A helical minibinder against a PadR family regulator

The binder covers one face of a target helix, together with neighboring loops and strands. This surface mixes aromatic and aliphatic side chains with charged and polar ones. The target is a PadR family transcriptional regulator from Eubacteriales, possibly a single domain of it.

Target: MTINYTILGLLESGDRSGYDLKKVMQELDFLPWSGNNNQIYKALVFLLEEGLVENRTAHRDDGPSKKIYSITQLGKETLHSWAKETQPQLPEYKKLFLAQLAFAESEAVELLETYEILLKEQLAYHEEKLKRQFGFPKRNERESYIWQMLYQNLLDSYQCELTWADKMKEGLVKFHEDKSDK

Starting binder, 68 residues: GDEELERALREARENVREFFEMLREARGSGDRRRFDIALDTLLDFLEDFPEVQEEFAEELREELERRQ

Here is the predicted structure of the unmutated complex.
């Protein structure tokens, strides 16, 4: 499961509470999961049972004690074996919006304009999150570069959609002009 | 405005019920280690949801007594 390996990787970069894991996971918008952050604690139960993580109680002066989670040696071996041996998967290109456009007739340009507005909003939102890099592993320059590039993949995907939308819109104007010459 | 809070509380209640199912299964199998891990993790989760913790206070007390 992607969430289990993500938790192991984050804990390899530093011990964290369940709350801190939740906060960091919320910033990793490129991960393919439901966004139900409560599932992190169910994953922690599994990882604890399998001996891939362990925990300790941290005492606080200003509140209840908190559990701090750490990756074990077995957890590190499991994480790195998975990362090394698992074949990459291709992305999926199944978008309901493409079907909508195929049947939009005269509304297609307006739909593309709406889509472009949504894409620009997402680009601005994720550019700001990339600047923050909240919780990104950055123990050295190589690691920092990798995590920046993982997030950049999401940004480049939105930019690619925007470039495509402009191209389709430009082409449709050409056919609209031909129709006007009737 | 409190739609996001209400959704979070609803999801937290569902998570708690799933944890109680895990605890029941661990008791049925006699697996003390699984029971303790699940209960400790549930309590850690509930530190962020005091209203939900209070809602399930009696059930939590019963599970804590079974640990002893």
């Amino acid at each position: 499961m992607t969430i289990n390996y993500t938790i192991l990787g984050l804990l390899e970069s530093g011990d964290r509470s369940g709350y801190d894991l939740k906060k960091v996971m919320q910033e990793l918008d490129f991960l393919p999961w439901s966004g139900n952050n409560n599932q992190i604690y169910k994953a922690l139960v599994f990882l604890l049972e399998e001996g891939l993580v362990e925990n300790r109680t941290a005492h606080r002066d200003d509140g209840p004690s908190k559990k701090i989670y750490s990756i074990t040696q077995l957890g590190k071996e499991t994480l790195h074996s998975w990362a090394k041996e698992t074949q990459p998967q291709l992305p999926e290109y199944k978008k309901l919006f493409l079907a909508q456009l195929a049947f939009a007739e005269s509304e297609a340009v307006e739909l593309l304009e709406t889509y472009e507005i949504l894409l620009k909003e997402q680009l601005a939102y994720h550019e700001e999150k990339l600047k923050r890099q909240f919780g990104f592993p950055k123990r050295n320059e190589r690691e920092s570069y990798i995590w920046q590039m993982l997030y950049q993949n999401l940004l480049d995907s939105y930019q690619c959609e925007l470039t495509w939308a402009d191209k389709m819109k430009e082409g449709l104007v050409k056919f609209h002009e031909d129709k006007s010459d009737k | 405005g409190d739609e996001e809070l209400e959704r979070a509380l609803r999801e937290a209640r569902e998570n708690v019920r799933e944890f109680f199912e895990m605890l029941r299964e661990a008791r049925g199998s006699g697996d003390r280690r699984r029971f303790d891990i699940a209960l400790d993790t549930l309590l850690d989760f509930l530190e962020d949801f005091p209203e939900v913790q209070e809602e399930f206070a009696e059930e939590l007390r019963e599970e804590l007594e079974r640990r002893q």

All interfaces here are generated by a model, and all effects on binding are predicted from them rather than measured. Each candidate makes its swaps in the running best binder and is compared with it.

Candidate 1. After E to V at position 47 and E to Q at position 51, the predicted affinity is higher. V47 lies against target P64, as E47 did, and a nonpolar side chain plausibly suits the proline ring better. Position 51 makes no lasting contact. Binder D44 gains a hydrogen bond to the backbone of target K67, while binder D48 loses its salt bridge to target K22. Both swaps are carried forward.

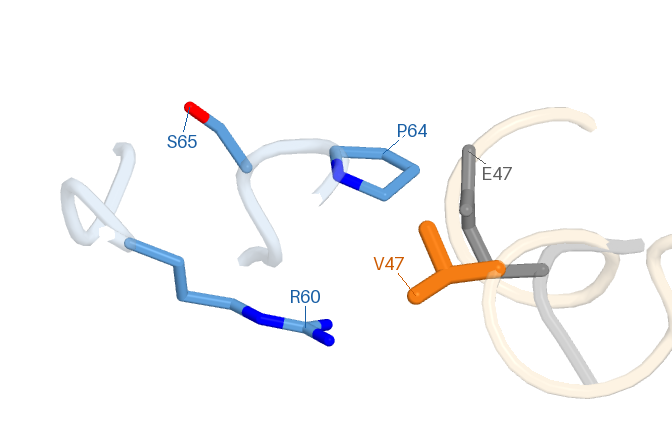
E to V at position 47 near target R60, P64 and S65, with the old side chain gray, the new one orange and target residues blue. These views use one predicted model apiece and draw its polar contacts as dashes; the text follows the consensus of the predictions, so the two can differ.

Candidate 2. The mutant with E to A at position 3 and G to A at position 28 should bind about as well as the running best. Both sites lie in the first helix and have no steady contact with the target before or after. Neither swap is kept.

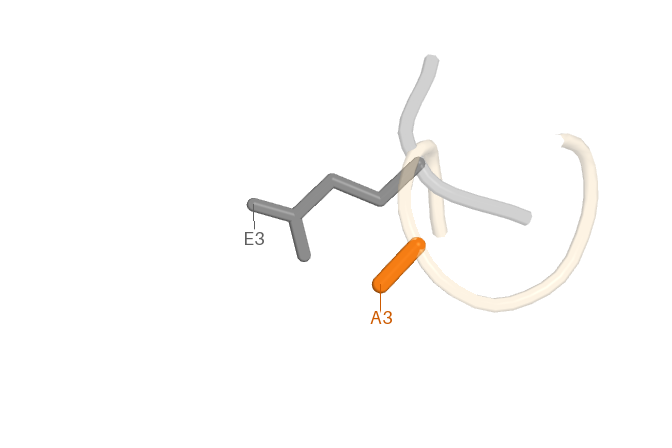
E to A at position 3, with no target residue close enough to draw.

Candidate 3. Introducing F to L at position 19, R to Y at 33, A to L at 38 and D to M at 44 is predicted to lower binding sharply. No reliable pose emerges. In the running best, F19 rests on target Y41 and V45, R33 hydrogen-bonds to the backbone of target L48 and E49, and D44 bonds to target K67 and Y69. Methionine cannot reproduce the carboxylate's bonds, though any of the swaps may contribute.

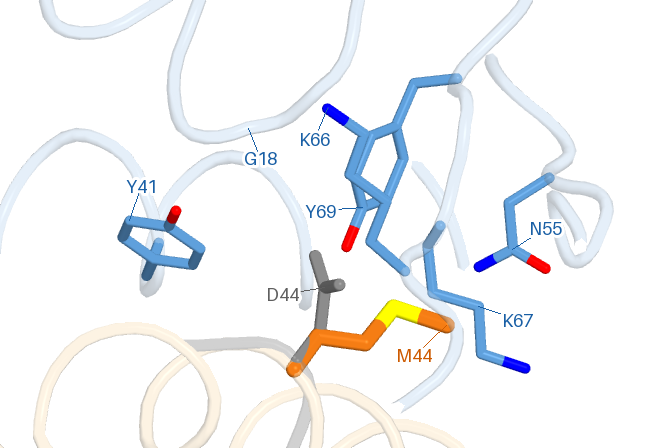
D to M at position 44, laid onto the earlier pose, near target Y41, K67 and Y69.

Candidate 4. After E to I at position 11, I to L at 37, V to L at 47 and D to L at 48, the computed affinity is far lower. The binder cannot be placed with confidence. I37 had fitted against target V45, L48 and E49, and leucine's different branching may matter there, but this is not separable from the other swaps.

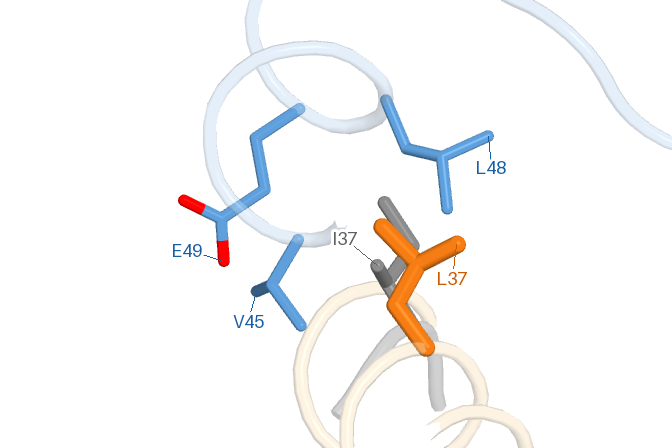
I to L at position 37 beside target V45, L48 and E49.

Candidate 5. The mutant with E to L at position 14 and D to Y at 44 should bind far less avidly than the running best. Its pose is uncertain. E14 only grazed target N38, so the likelier cause is replacing D44, bonded to target K67 and Y69, with a bulky neutral ring.

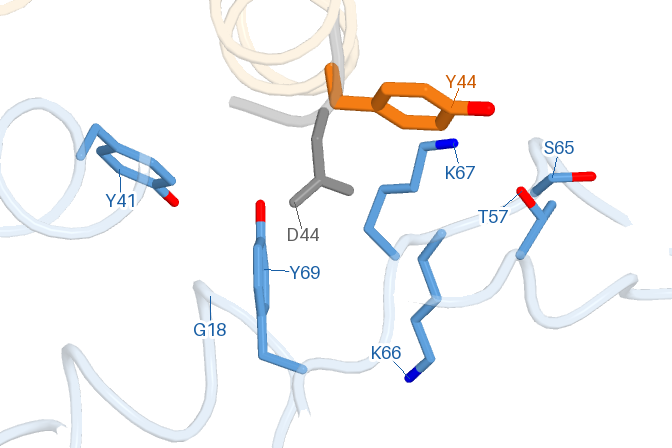
D to Y at position 44 near target Y41, K66, K67 and Y69.

Candidate 6. Introducing E to Q at position 14 and D to K at 48 is expected to lower binding greatly. No dependable pose remains. The old residues only brushed target N38 and Y19, respectively, so lost contacts do not explain this. A lysine near target R60 and K66 may be repelled.

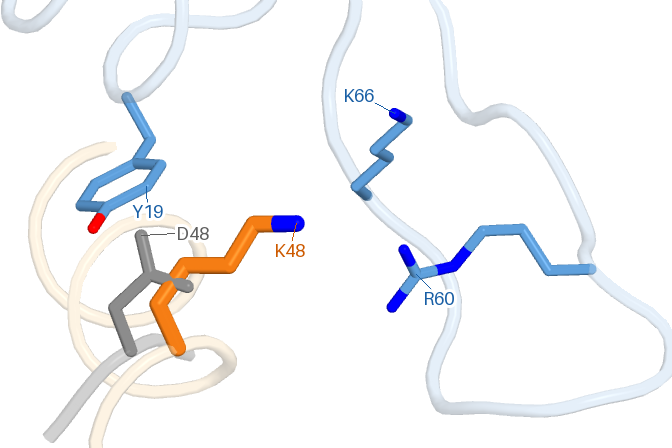
D to K at position 48 near target Y19, R60 and K66.

Candidate 7. After M to R at position 22 and F to H at 45, the predicted affinity is lower. R22 gives up methionine's light contact with target K42 and V45. H45 hydrogen-bonds to target K22, whereas F45 lay on target Y41. Binder F19 also loses its hold on target Y41 and V45, suggesting that new polar bonds do not repay the disturbed nonpolar packing.

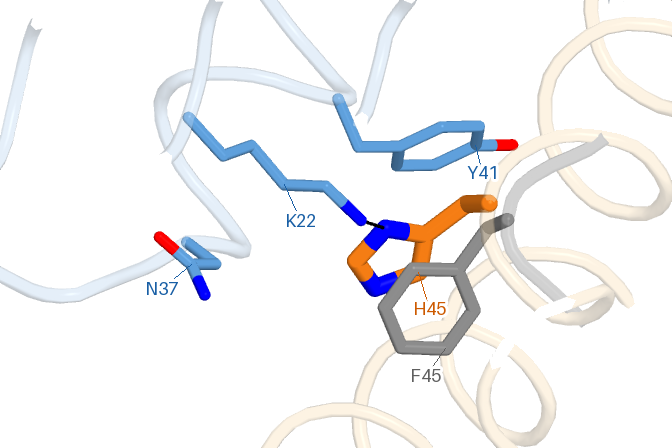
F to H at position 45 near target K22, N37 and Y41.

Candidate 8. The mutant with A to W at position 38 and T to F at 41 should bind much less avidly than the running best. W38 reaches target Y41, K42 and V45, and F41 extends threonine's contacts to target L44 and Y69. However, binder E18 loses its salt bridge to target K42, and binder N15 and F19 lose packing. The large rings may wedge the first helix out of position.

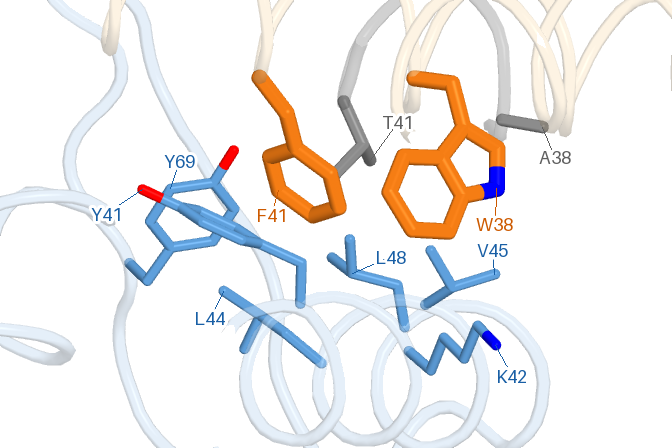
T to F at position 41 and A to W at 38 near target Y41, K42, V45 and Y69.

Candidate 9. Introducing N to L at position 15, M to T at 22, I to R at 37 and D to E at 44 is predicted to lower binding steeply. The model finds no convincing pose. Arginine brings charge to the nonpolar patch of target V45 and L48, and glutamate may be too long for the bonds to target K67 and Y69. Neither explanation is tested alone.

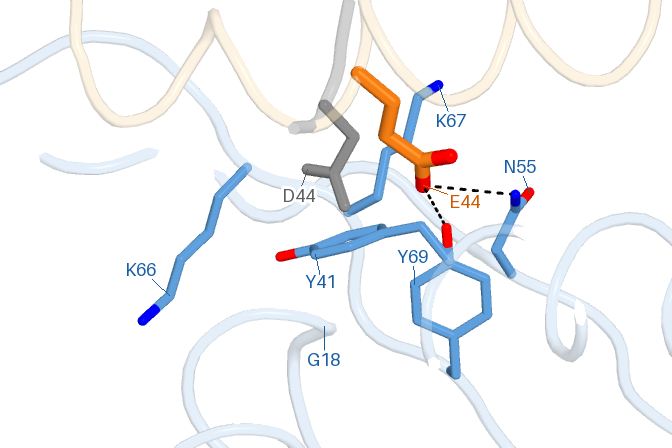
D to E at position 44 near target Y41, K67 and Y69.

Candidate 10. After E to Y at position 11, R to M at 33, R to K at 34 and I to W at 37, the modelled affinity is lower. The binder adopts a different pose. Positions 33, 34 and 37 leave target E49 and gather around target Y41, while Y11 meets target Q26. Losing the hydrogen bonds of R33 and the salt bridge from R34 to target E49 may free the second helix to shift.

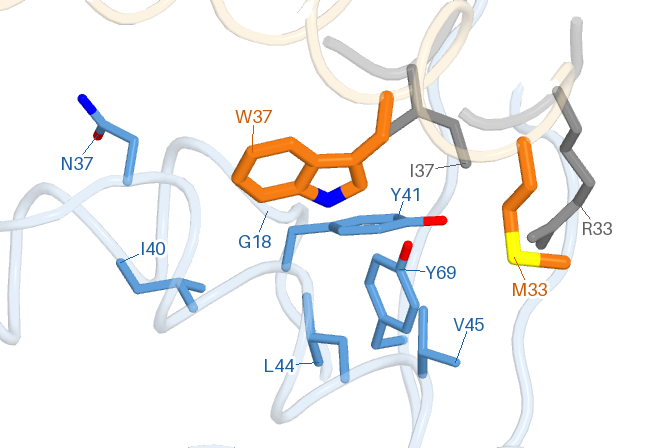
I to W at position 37 and R to M at 33 near target I40, Y41 and L44, with the old binder laid onto the new pose.

Candidate 11. The mutant with N to L at position 15, A to V at 38, F to A at 45 and Q to R at 53 should bind more avidly than the running best. L15 keeps asparagine's contact with target N38 and adds target Y41, which A45 still touches. V38 only skims target V45, and R53 makes no steady contact. Binder E11 and F19 gain packing on target N36 and K42, respectively. The smaller residue at 45 may make room for leucine at the tyrosine ring, though no swap is isolated. All four are carried forward.

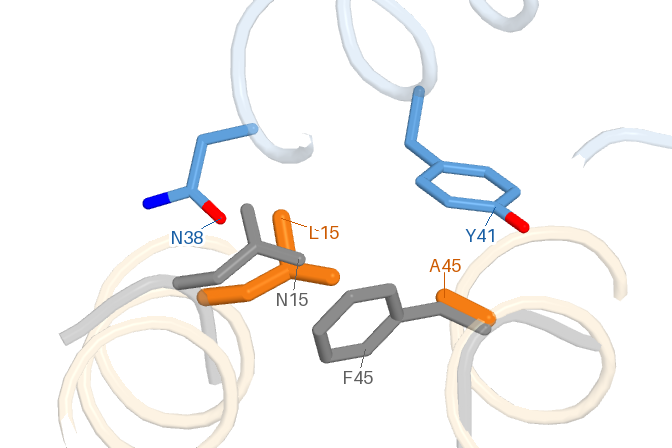
N to L at position 15 and F to A at 45 beside target N38 and Y41.

Candidate 12. Introducing E to G at position 21 and G to A at 28 is expected to leave binding essentially intact. Neither first-helix position engages the target in either form, and the running best stands.

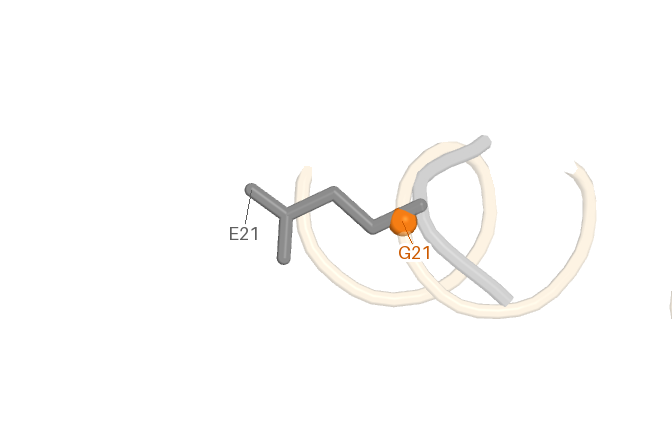
E to G at position 21, with no target residue within drawing range.

Candidate 13. After E to M at position 11 and D to H at 44, the predicted affinity is lower. M11 adds target N37 to its contact with target N36. H44 lies against target K66 and K67 but lacks aspartate's hydrogen bonds to target K67 and Y69, which probably outweighs the added packing.

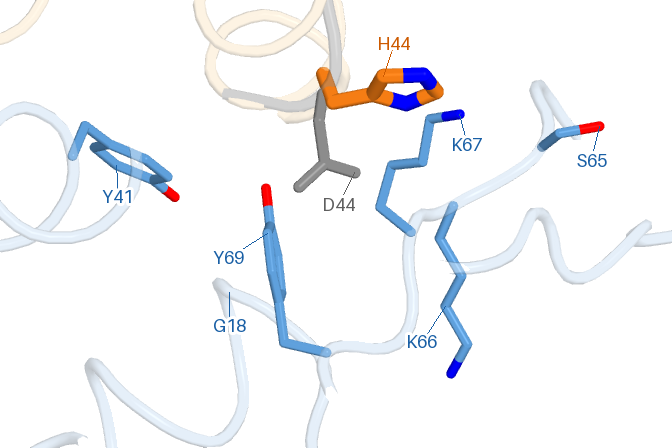
D to H at position 44 near target K66, K67 and Y69.

Candidate 14. The mutant with E to F at position 18, R to W at 33, I to E at 37 and V to E at 47 should bind far less avidly than the running best. Its placement is unresolved. The swaps remove the side chains that bond to target K42 and the backbone of target L48 and E49. They also put an acid where I37 met target E49, a possible source of repulsion.

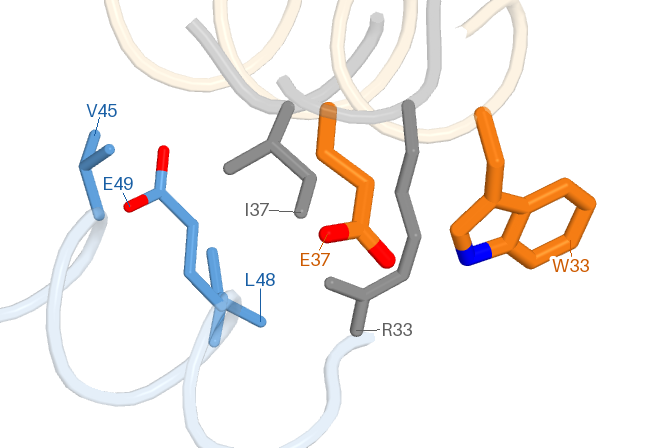
I to E at position 37 and R to W at 33 beside target V45, L48 and E49.

Candidate 15. Introducing E to Q at position 14, E to R at 18, F to Y at 19 and V to L at 47 is predicted to lower binding severely. No trustworthy pose results. R18 replaces the salt-bridge partner of target K42 with a like charge, and Y19 adds a hydroxyl where phenylalanine lay on target Y41, K42 and V45. Either could be costly.

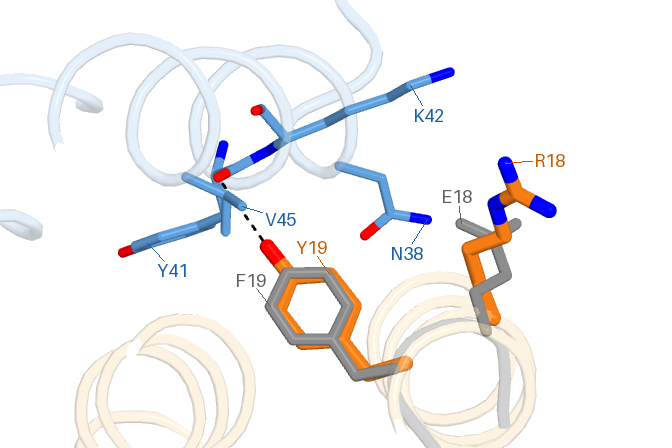
F to Y at position 19 and E to R at 18 near target N38, Y41, K42 and V45.

Candidate 16. After E to Q at position 11, L to I at 15, E to D at 18 and V to S at 47, the computed affinity is about the same. D18 preserves the salt bridge to target K42 and hydrogen-bonds to target N38. Q11 bonds to target N37, I15 trades target Y41 for N37, and S47 touches target P64. The interface appears to accommodate these changes, but none is kept.

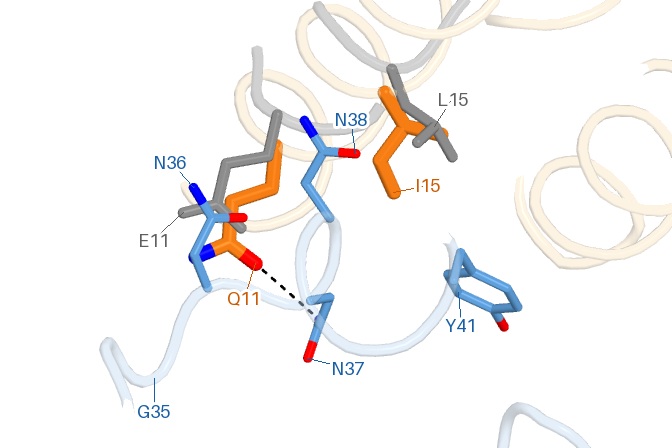
E to Q at position 11 and L to I at 15 near target N36, N37, N38 and Y41.

The best design overall is candidate 11, which includes the swaps of candidate 1. It has a confidently modelled interface and is predicted to bind far better than the start.

Final binder: GDEELERALREARELVREFFEMLREARGSGDRRRFDIVLDTLLDALVDFPQVREEFAEELREELERRQ

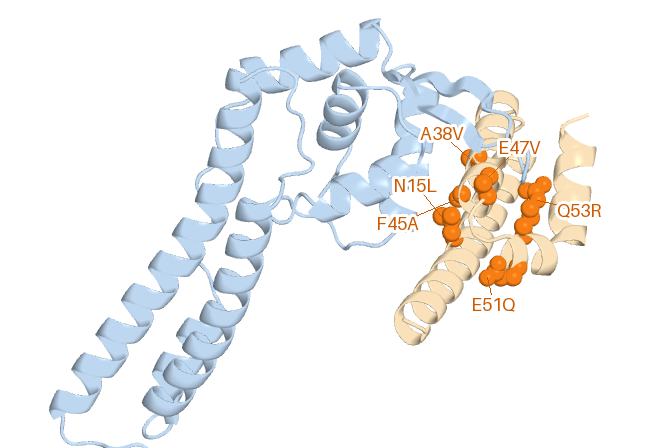
The final complex, with the target pale blue, the binder pale orange and side chains that differ from the start as orange spheres.

Because swaps come in groups, preferences at single positions are inferences. The predictions favor covering target Y41, V45 and L48 with binder L15, F19, M22, I37 and T41, with small residues at 38 and 45. Around this patch they favor an acid at 18 for target K42, arginines at 33 and 34 for target E49 and the adjacent backbone, and aspartate at 44 for target K67 and Y69. Valine or serine suits position 47 near target P64. They disfavor large rings at 38 and 41 together, charge at 37, and positive residues at 18 or 48. Every candidate that replaces R33, I37 or D44 is predicted to bind less well, so these are best retained.